User: How can a helical binder cover a greasy protein surface while satisfying the charged residues around it? The target is a TetR C-terminal domain-containing protein from Paenibacillus sp. J2TS4, and the binder is a 69-residue minibinder.

Target: MAVLRRADIITILPQFLIDVIAAGFDDSQIPWIASILKNYVLGFVAEETRLVSWADQSDATPEQFSQEYQQMYSILPKEQFPNIIRLATYTTSTDWQQEFHFGLSVLIDGLSAKKP

Starting binder: SEEAEIRRRARRRRKELTPKAMKARLALRKAVRALSKSSDGKEREELEAEIQRLTNRFLSYYFQILALP

Predicted structure:
Amino acid sequence: MAVLRRADIITILPQFLIDVIAAGFDDSQIPWIASILKNYVLGFVAEETRLVSWADQSDATPEQFSQEYQQMYSILPKEQFPNIIRLATYTTSTDWQQEFHFGLSVLIDGLSAKKP
Amino acid sequence: SEEAEIRRRARRRRKELTPKAMKARLALRKAVRALSKSSDGKEREELEAEIQRLTNRFLSYYFQILALP
């Protein structure tokens, strides 16, 4: 419909990409960096939204959901599934903020290692 | 000292930026939830644009916080 004006094009570059350019990344990598970071943020928020909606429908508290999930794994043969059983308590963690920042920091640390 | 002044400015700036980043993330979560419930094509288009703006805004604040000493 509307054709982007030149001024609109100049103002649509987000500040974090200006910062990435200033750090010296090659122009060919800027769209890849934007994609990686934006996809992580949006994907995390979308998954968080789906899990919150599901919990609301169940009437269970986050703690009740976690305990029920852990109980489901507690009946498995430990000799065959030692890792799933050991990790079950962490799989249903509700510390979304800490998980989010961990994942984003891993991506940013990876980008720092790719800096020219 | 110059180092102490740099650290004082960084603490002040972090205190400014952190609530802005958190506000952007909360707004992003609300927009994603609204999109998941929307069936109107015009509304969905507007929400998708808002989600892009909020994602860019969050990342911009996040990078500014990381750049502080």

Model: It has to match shape as well as chemistry. All structures and outcomes here are computed, not measured.

User: Binder Leu26 in helix 1 and binder Glu48 in helix 2 make no steady target contact. Will L26R with E48M let the binder engage more strongly?

Model: No, far less strongly in the prediction. No reliable pose emerges, and the old contacts don't explain why.

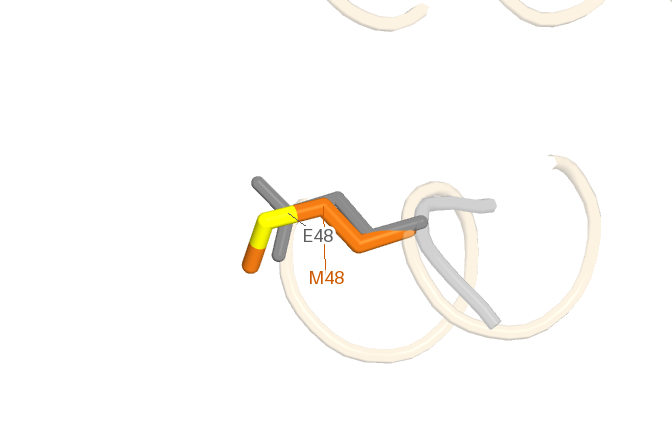
Binder edit E48M, with the old side chain gray and the new orange; target residues, otherwise blue, are too distant to appear. In every panel, a dashed line is a polar contact in that particular model; the discussion ignores those that don't recur across predictions.

User: Binder Val32 rests against target Val45 and Ala46, while Ser60 hydrogen-bonds to the target backbone at Gln15 and Phe16. Which binds more tightly, the V32S, S60A variant or the start?

Model: The start, by a wide predicted margin. The variant cannot be placed confidently, perhaps because it sacrifices both a nonpolar contact and a hydrogen bond.

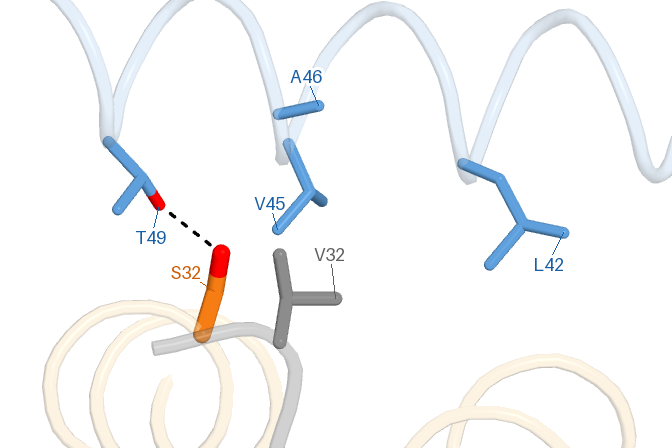
V32S beside target Leu42, Val45, Ala46 and Thr49.

User: Binder Gln52 hydrogen-bonds to target Lys38, and Tyr62 lies against target Leu104 and Ile108. Do Q52E and Y62N make the binder stick better?

Model: No, predicted binding is worse, with no dependable pose. Polar asparagine probably suits that greasy patch poorly, though Q52E may contribute.

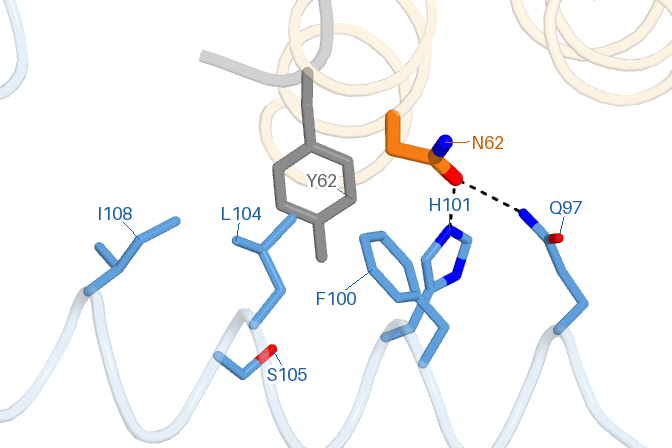
Y62N near target Phe100, Leu104 and Ile108.

User: Binder Arg25 forms a salt bridge with target Glu48 and also contacts target Gln97 and Phe100. Is binding impaired by R25Y plus E48M, at the binder's own noncontacting Glu48?

Model: Not at all; it is predicted to improve, making this the current lead. Tyr25 hydrogen-bonds to target Glu48 and nestles against Phe44, Val45, Gln97 and Phe100. The pose shifts: binder Arg14 pairs with target Asp109, and Met22 reaches target Gln97 and Phe100, while some other helix 1 contacts disappear. A ring with a polar tip plausibly suits this mixed surface. Met48 makes no steady contact, but neither edit is isolated.

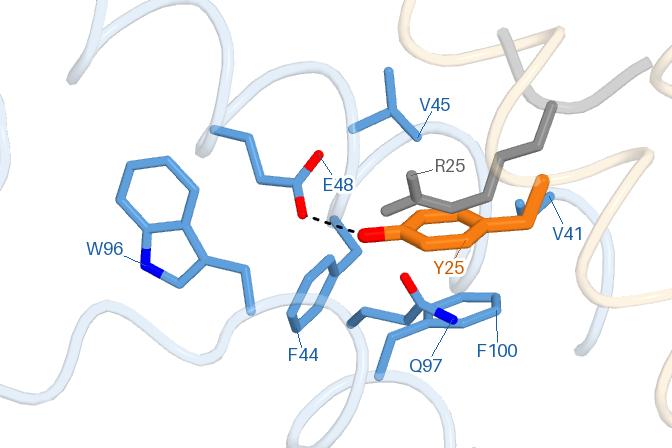
R25Y among target Phe44, Val45, Glu48, Gln97 and Phe100.

User: Binder Arg29 pairs with target Glu48, and Ile65 grazes target Ile108. Will R29P with I65V strengthen engagement?

Model: No, modelled binding is much weaker and the pose uncertain. Proline removes the charge and probably disrupts helix 1.

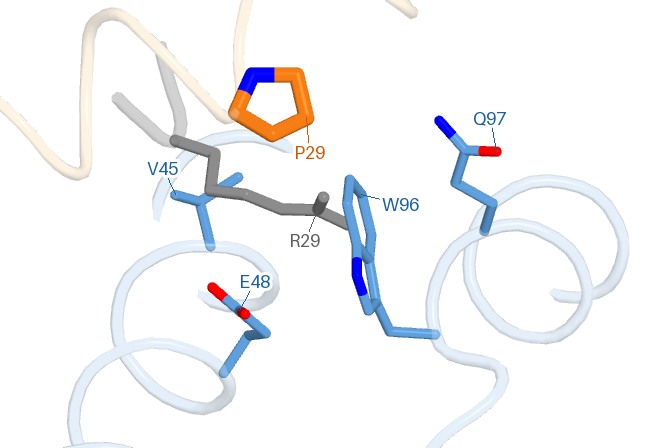
R29P near target Val45, Glu48, Trp96 and Gln97.

User: Binder Leu59 sits against target Ile9, Leu37 and Lys38. Which binds more tightly, the current lead or a variant with L59A and, at the interface's edge, I65L?

Model: The current lead is predicted to, by far. The variant has no convincing pose; alanine likely leaves a gap where leucine packs.

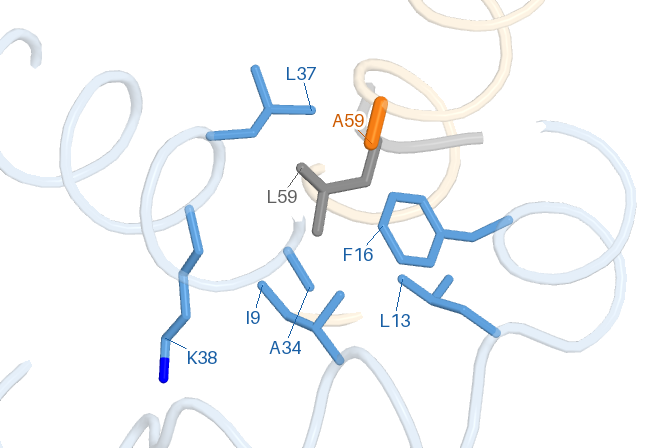
L59A near target Ile9, Leu37 and Lys38.

User: Binder Phe63 contacts target Leu13, Ala34 and Leu37, and loop residue Leu68 makes a backbone hydrogen bond to target Lys115. Do F63L and L68V improve binding?

Model: No, they make predicted binding much worse. Val68 keeps the backbone bond, but Leu63 trades target Ala34 and Leu37 for Ile21, and binder Arg14 loses its salt bridge. Leucine may be unable to fill the ring's space.

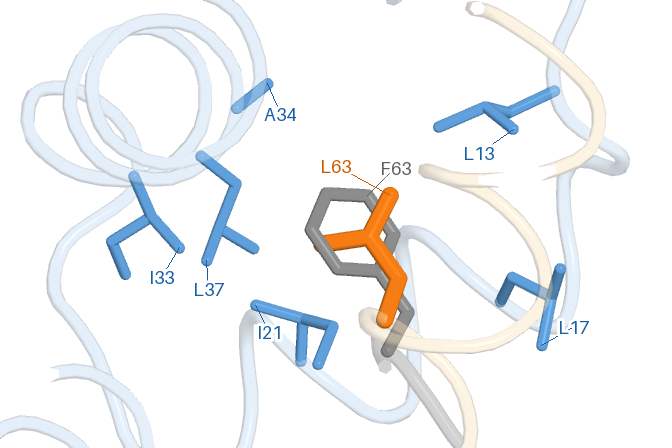
F63L among target Leu13, Ile21, Ala34 and Leu37.

User: Binder Tyr25 occupies the patch around target Phe44 and Phe100, whereas binder Arg44 has no steady partner. Is binding impaired by Y25R with R44K?

Model: Yes, severely in the prediction, with no trustworthy pose. Since R44K is conservative, this supports a role for the tyrosine without proving it.

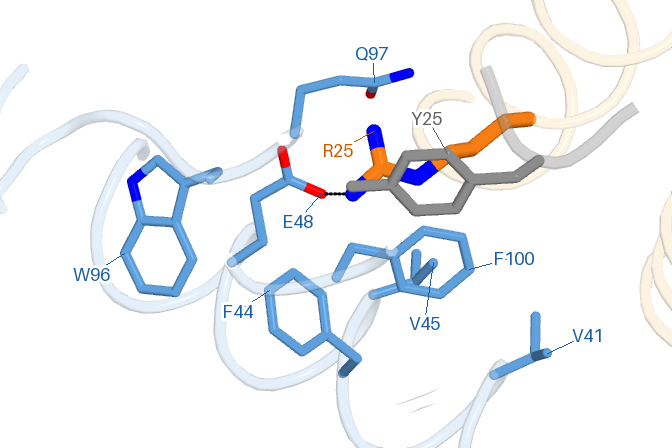
Y25R among target Phe44, Val45, Glu48 and Phe100.

User: Binder Met22 touches target Gln97, Phe100 and His101, and Asn56 touches target Ile12. Will M22T with N56L give a stronger hold?

Model: No, a far weaker one is expected, and the pose is unresolved. Short, branched threonine may lack methionine's reach, although N56L could also be responsible.

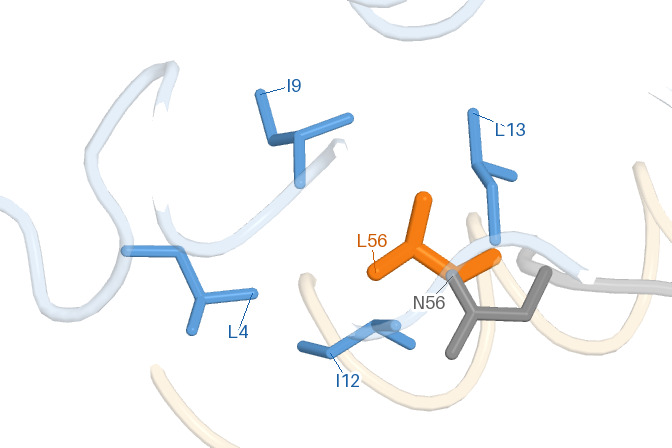
N56L near target Leu4, Ile9, Ile12 and Leu13.

User: Binder Phe58 presses against target Val41, Phe100 and Leu104, while Leu68 has its backbone bond to target Lys115. Which binds more tightly, the F58Y, L68E variant or the current lead?

Model: The current lead, by a large computed margin. The variant finds no clear placement. Burying a hydroxyl among nonpolar side chains may be costly, though the new charge cannot be ruled out.

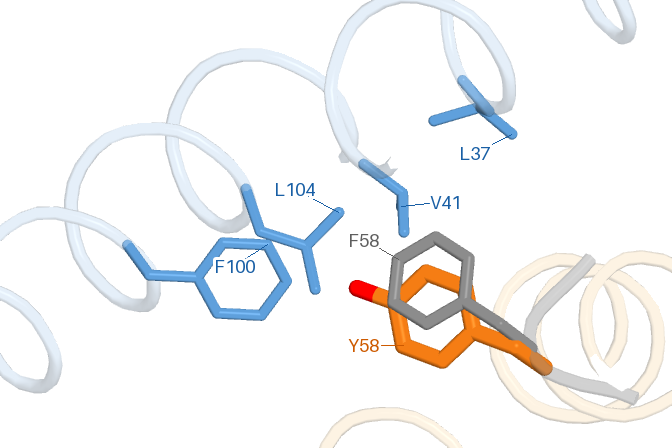
F58Y among target Leu37, Val41, Phe100 and Leu104.

User: Binder Pro19, in helix 1, has no steady contact, and Tyr62 still meets target Leu104 and Ile108. Do P19A and Y62V make the binder stick better?

Model: Yes, predicted binding improves, and both edits join the current lead. Val62 contacts target Leu37 and Ile108, and binder Arg33 gains a salt bridge to target Glu48, though Leu59 and Phe63 shed some packing. Ala19 stays off the interface but may steady the helix, while valine preserves a nonpolar character that asparagine lacks. Either could drive the gain.

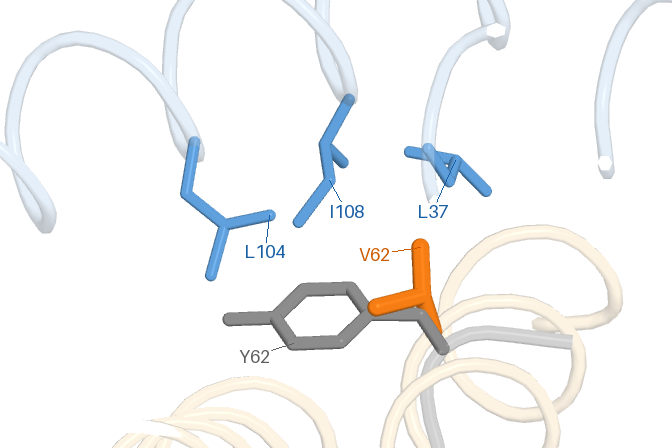
Y62V beside target Leu37, Leu104 and Ile108.

User: Binder Thr18 brushes target His101, and Leu66 lies against target Phe25, Ile108 and Leu111. Is binding impaired by T18L with L66T?

Model: No, it is predicted to be preserved, and the current lead stays. Leu18 meets target His101 and Leu104; Thr66 loses target Ile108 but keeps a backbone bond to Lys115. Gains and losses may cancel.

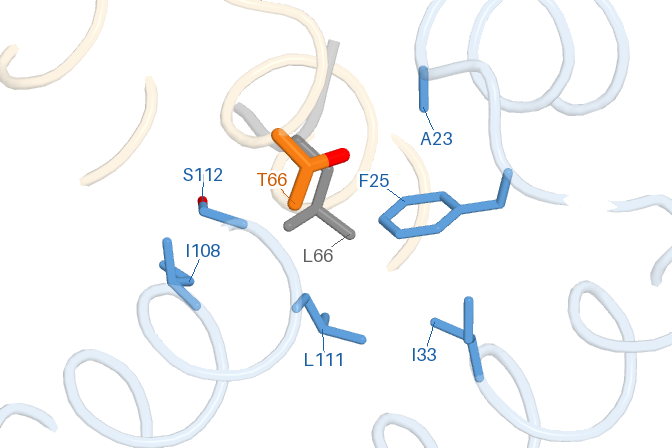
L66T near target Phe25, Ile108 and Leu111.

User: Binder Lys20 and Ala34, both in helix 1, lack steady contacts. Which binds more tightly, the K20L, A34K variant or the current lead?

Model: Neither; the predictions look equivalent, so the edits are dropped. Both new side chains also stay off the target, which probably explains it.

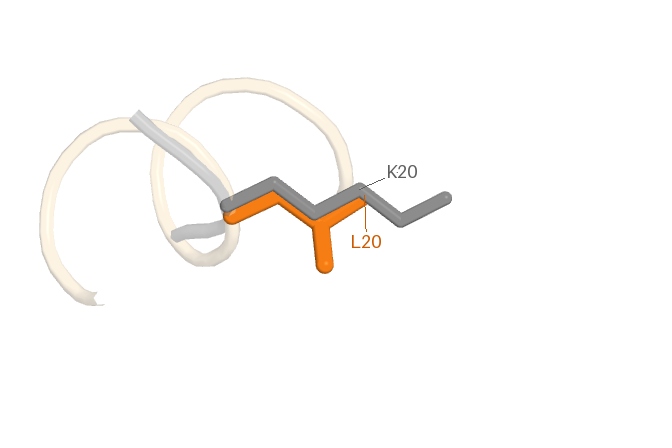
K20L, with no target residue near enough to draw.

User: Binder Arg29 bridges to target Glu48, and Leu66 covers the patch around target Leu111. Do R29E and L66N improve binding?

Model: No, computed binding is far worse, without a reliable pose. Glu29 would likely repel target Glu48. Asparagine may also suit position 66 less well than threonine, which retains a methyl group.

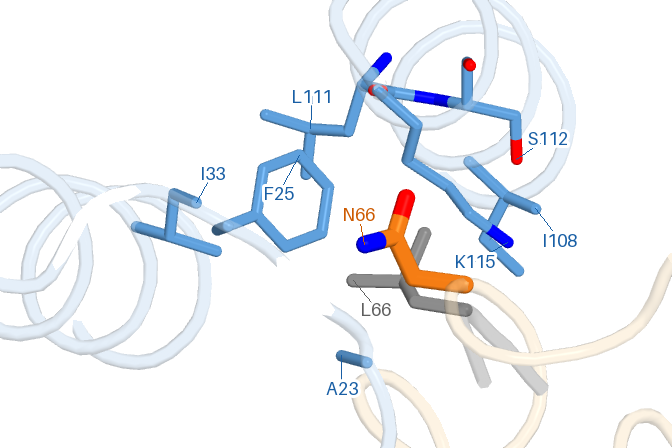
L66N, overlaid on the earlier design's pose, near target Phe25, Ile108, Leu111 and Lys115.

User: Binder Ser36 skims target Thr49 and Ser53. Is binding impaired by S36V together with L66V, on that same Leu111 patch of the target?

Model: No, modelled binding holds about level, and the current lead is unchanged. Val36 remains marginal, while Val66 keeps target Ile108, Leu111 and the Lys115 bond but loses Phe25. A smaller nonpolar side chain seems sufficient.

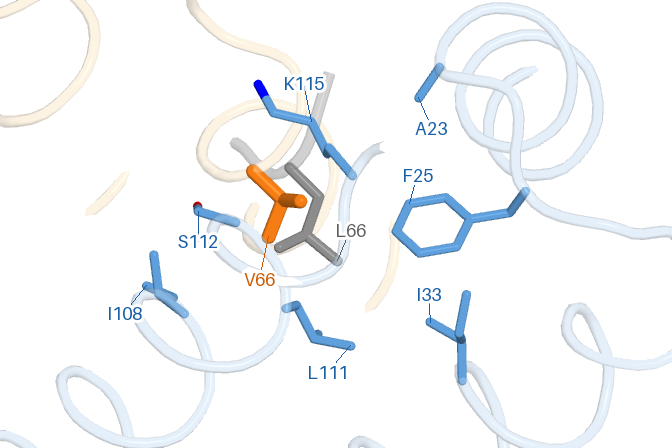
L66V near target Phe25, Ile108, Leu111 and Lys115.

User: Binder Leu26 now leans on target Gln97, and Lys42 has no steady contact. Will L26M with K42E let the binder engage more strongly?

Model: No, about as strongly by prediction, so neither is kept. Met26 only grazes target Gln97 and Glu42 finds no partner, suggesting both positions are peripheral.

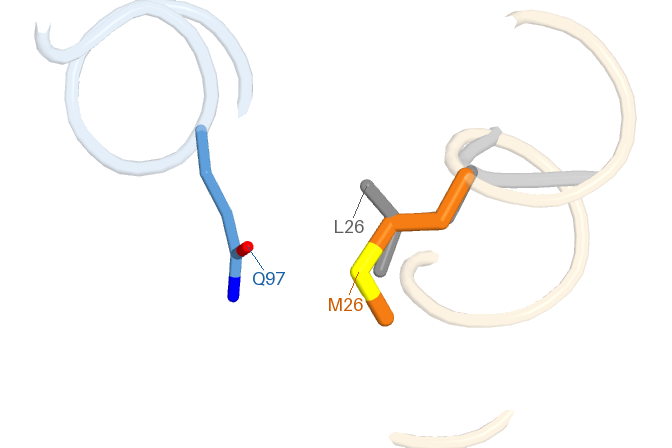
L26M beside target Gln97.

User: Which design comes out best, and what does this target want?

Model: The design carrying P19A, R25Y, E48M and Y62V has a confidently modelled interface and is predicted to bind far better than the start.

Final binder: SEEAEIRRRARRRRKELTAKAMKAYLALRKAVRALSKSSDGKEREELMAEIQRLTNRFLSYVFQILALP

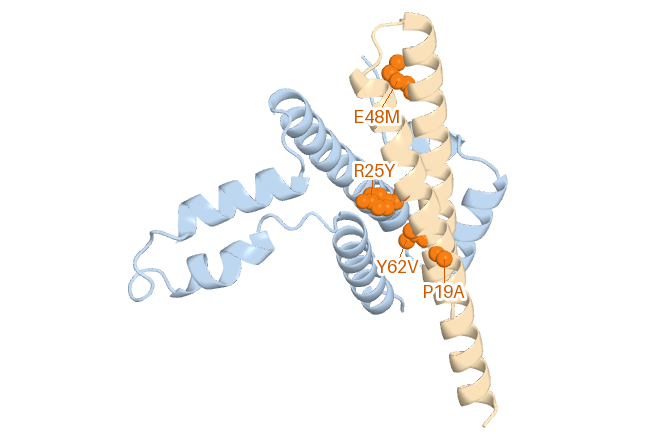
The final complex, with the target pale blue, the binder pale orange and side chains differing from the start as orange spheres.

The predictions favor a nonpolar center bordered by complementary charges, although paired edits leave individual roles inferred. On binder helix 1, they favor tyrosine at 25 against target Phe44 and Phe100, long Met22 nearby, and arginines at 14, 29 and 33 facing target Asp109 and Glu48. On helix 2, they favor phenylalanines at 58 and 63, leucine at 59 and compact valine at 62, covering the surface around target Phe16, Leu37, Val41 and Ile108. Binder position 66 accepts leucine, valine or threonine.

They disfavor prolines within helix 1, negative charge facing target Glu48, smaller side chains at 59 and 63, and added polarity in the greasy center.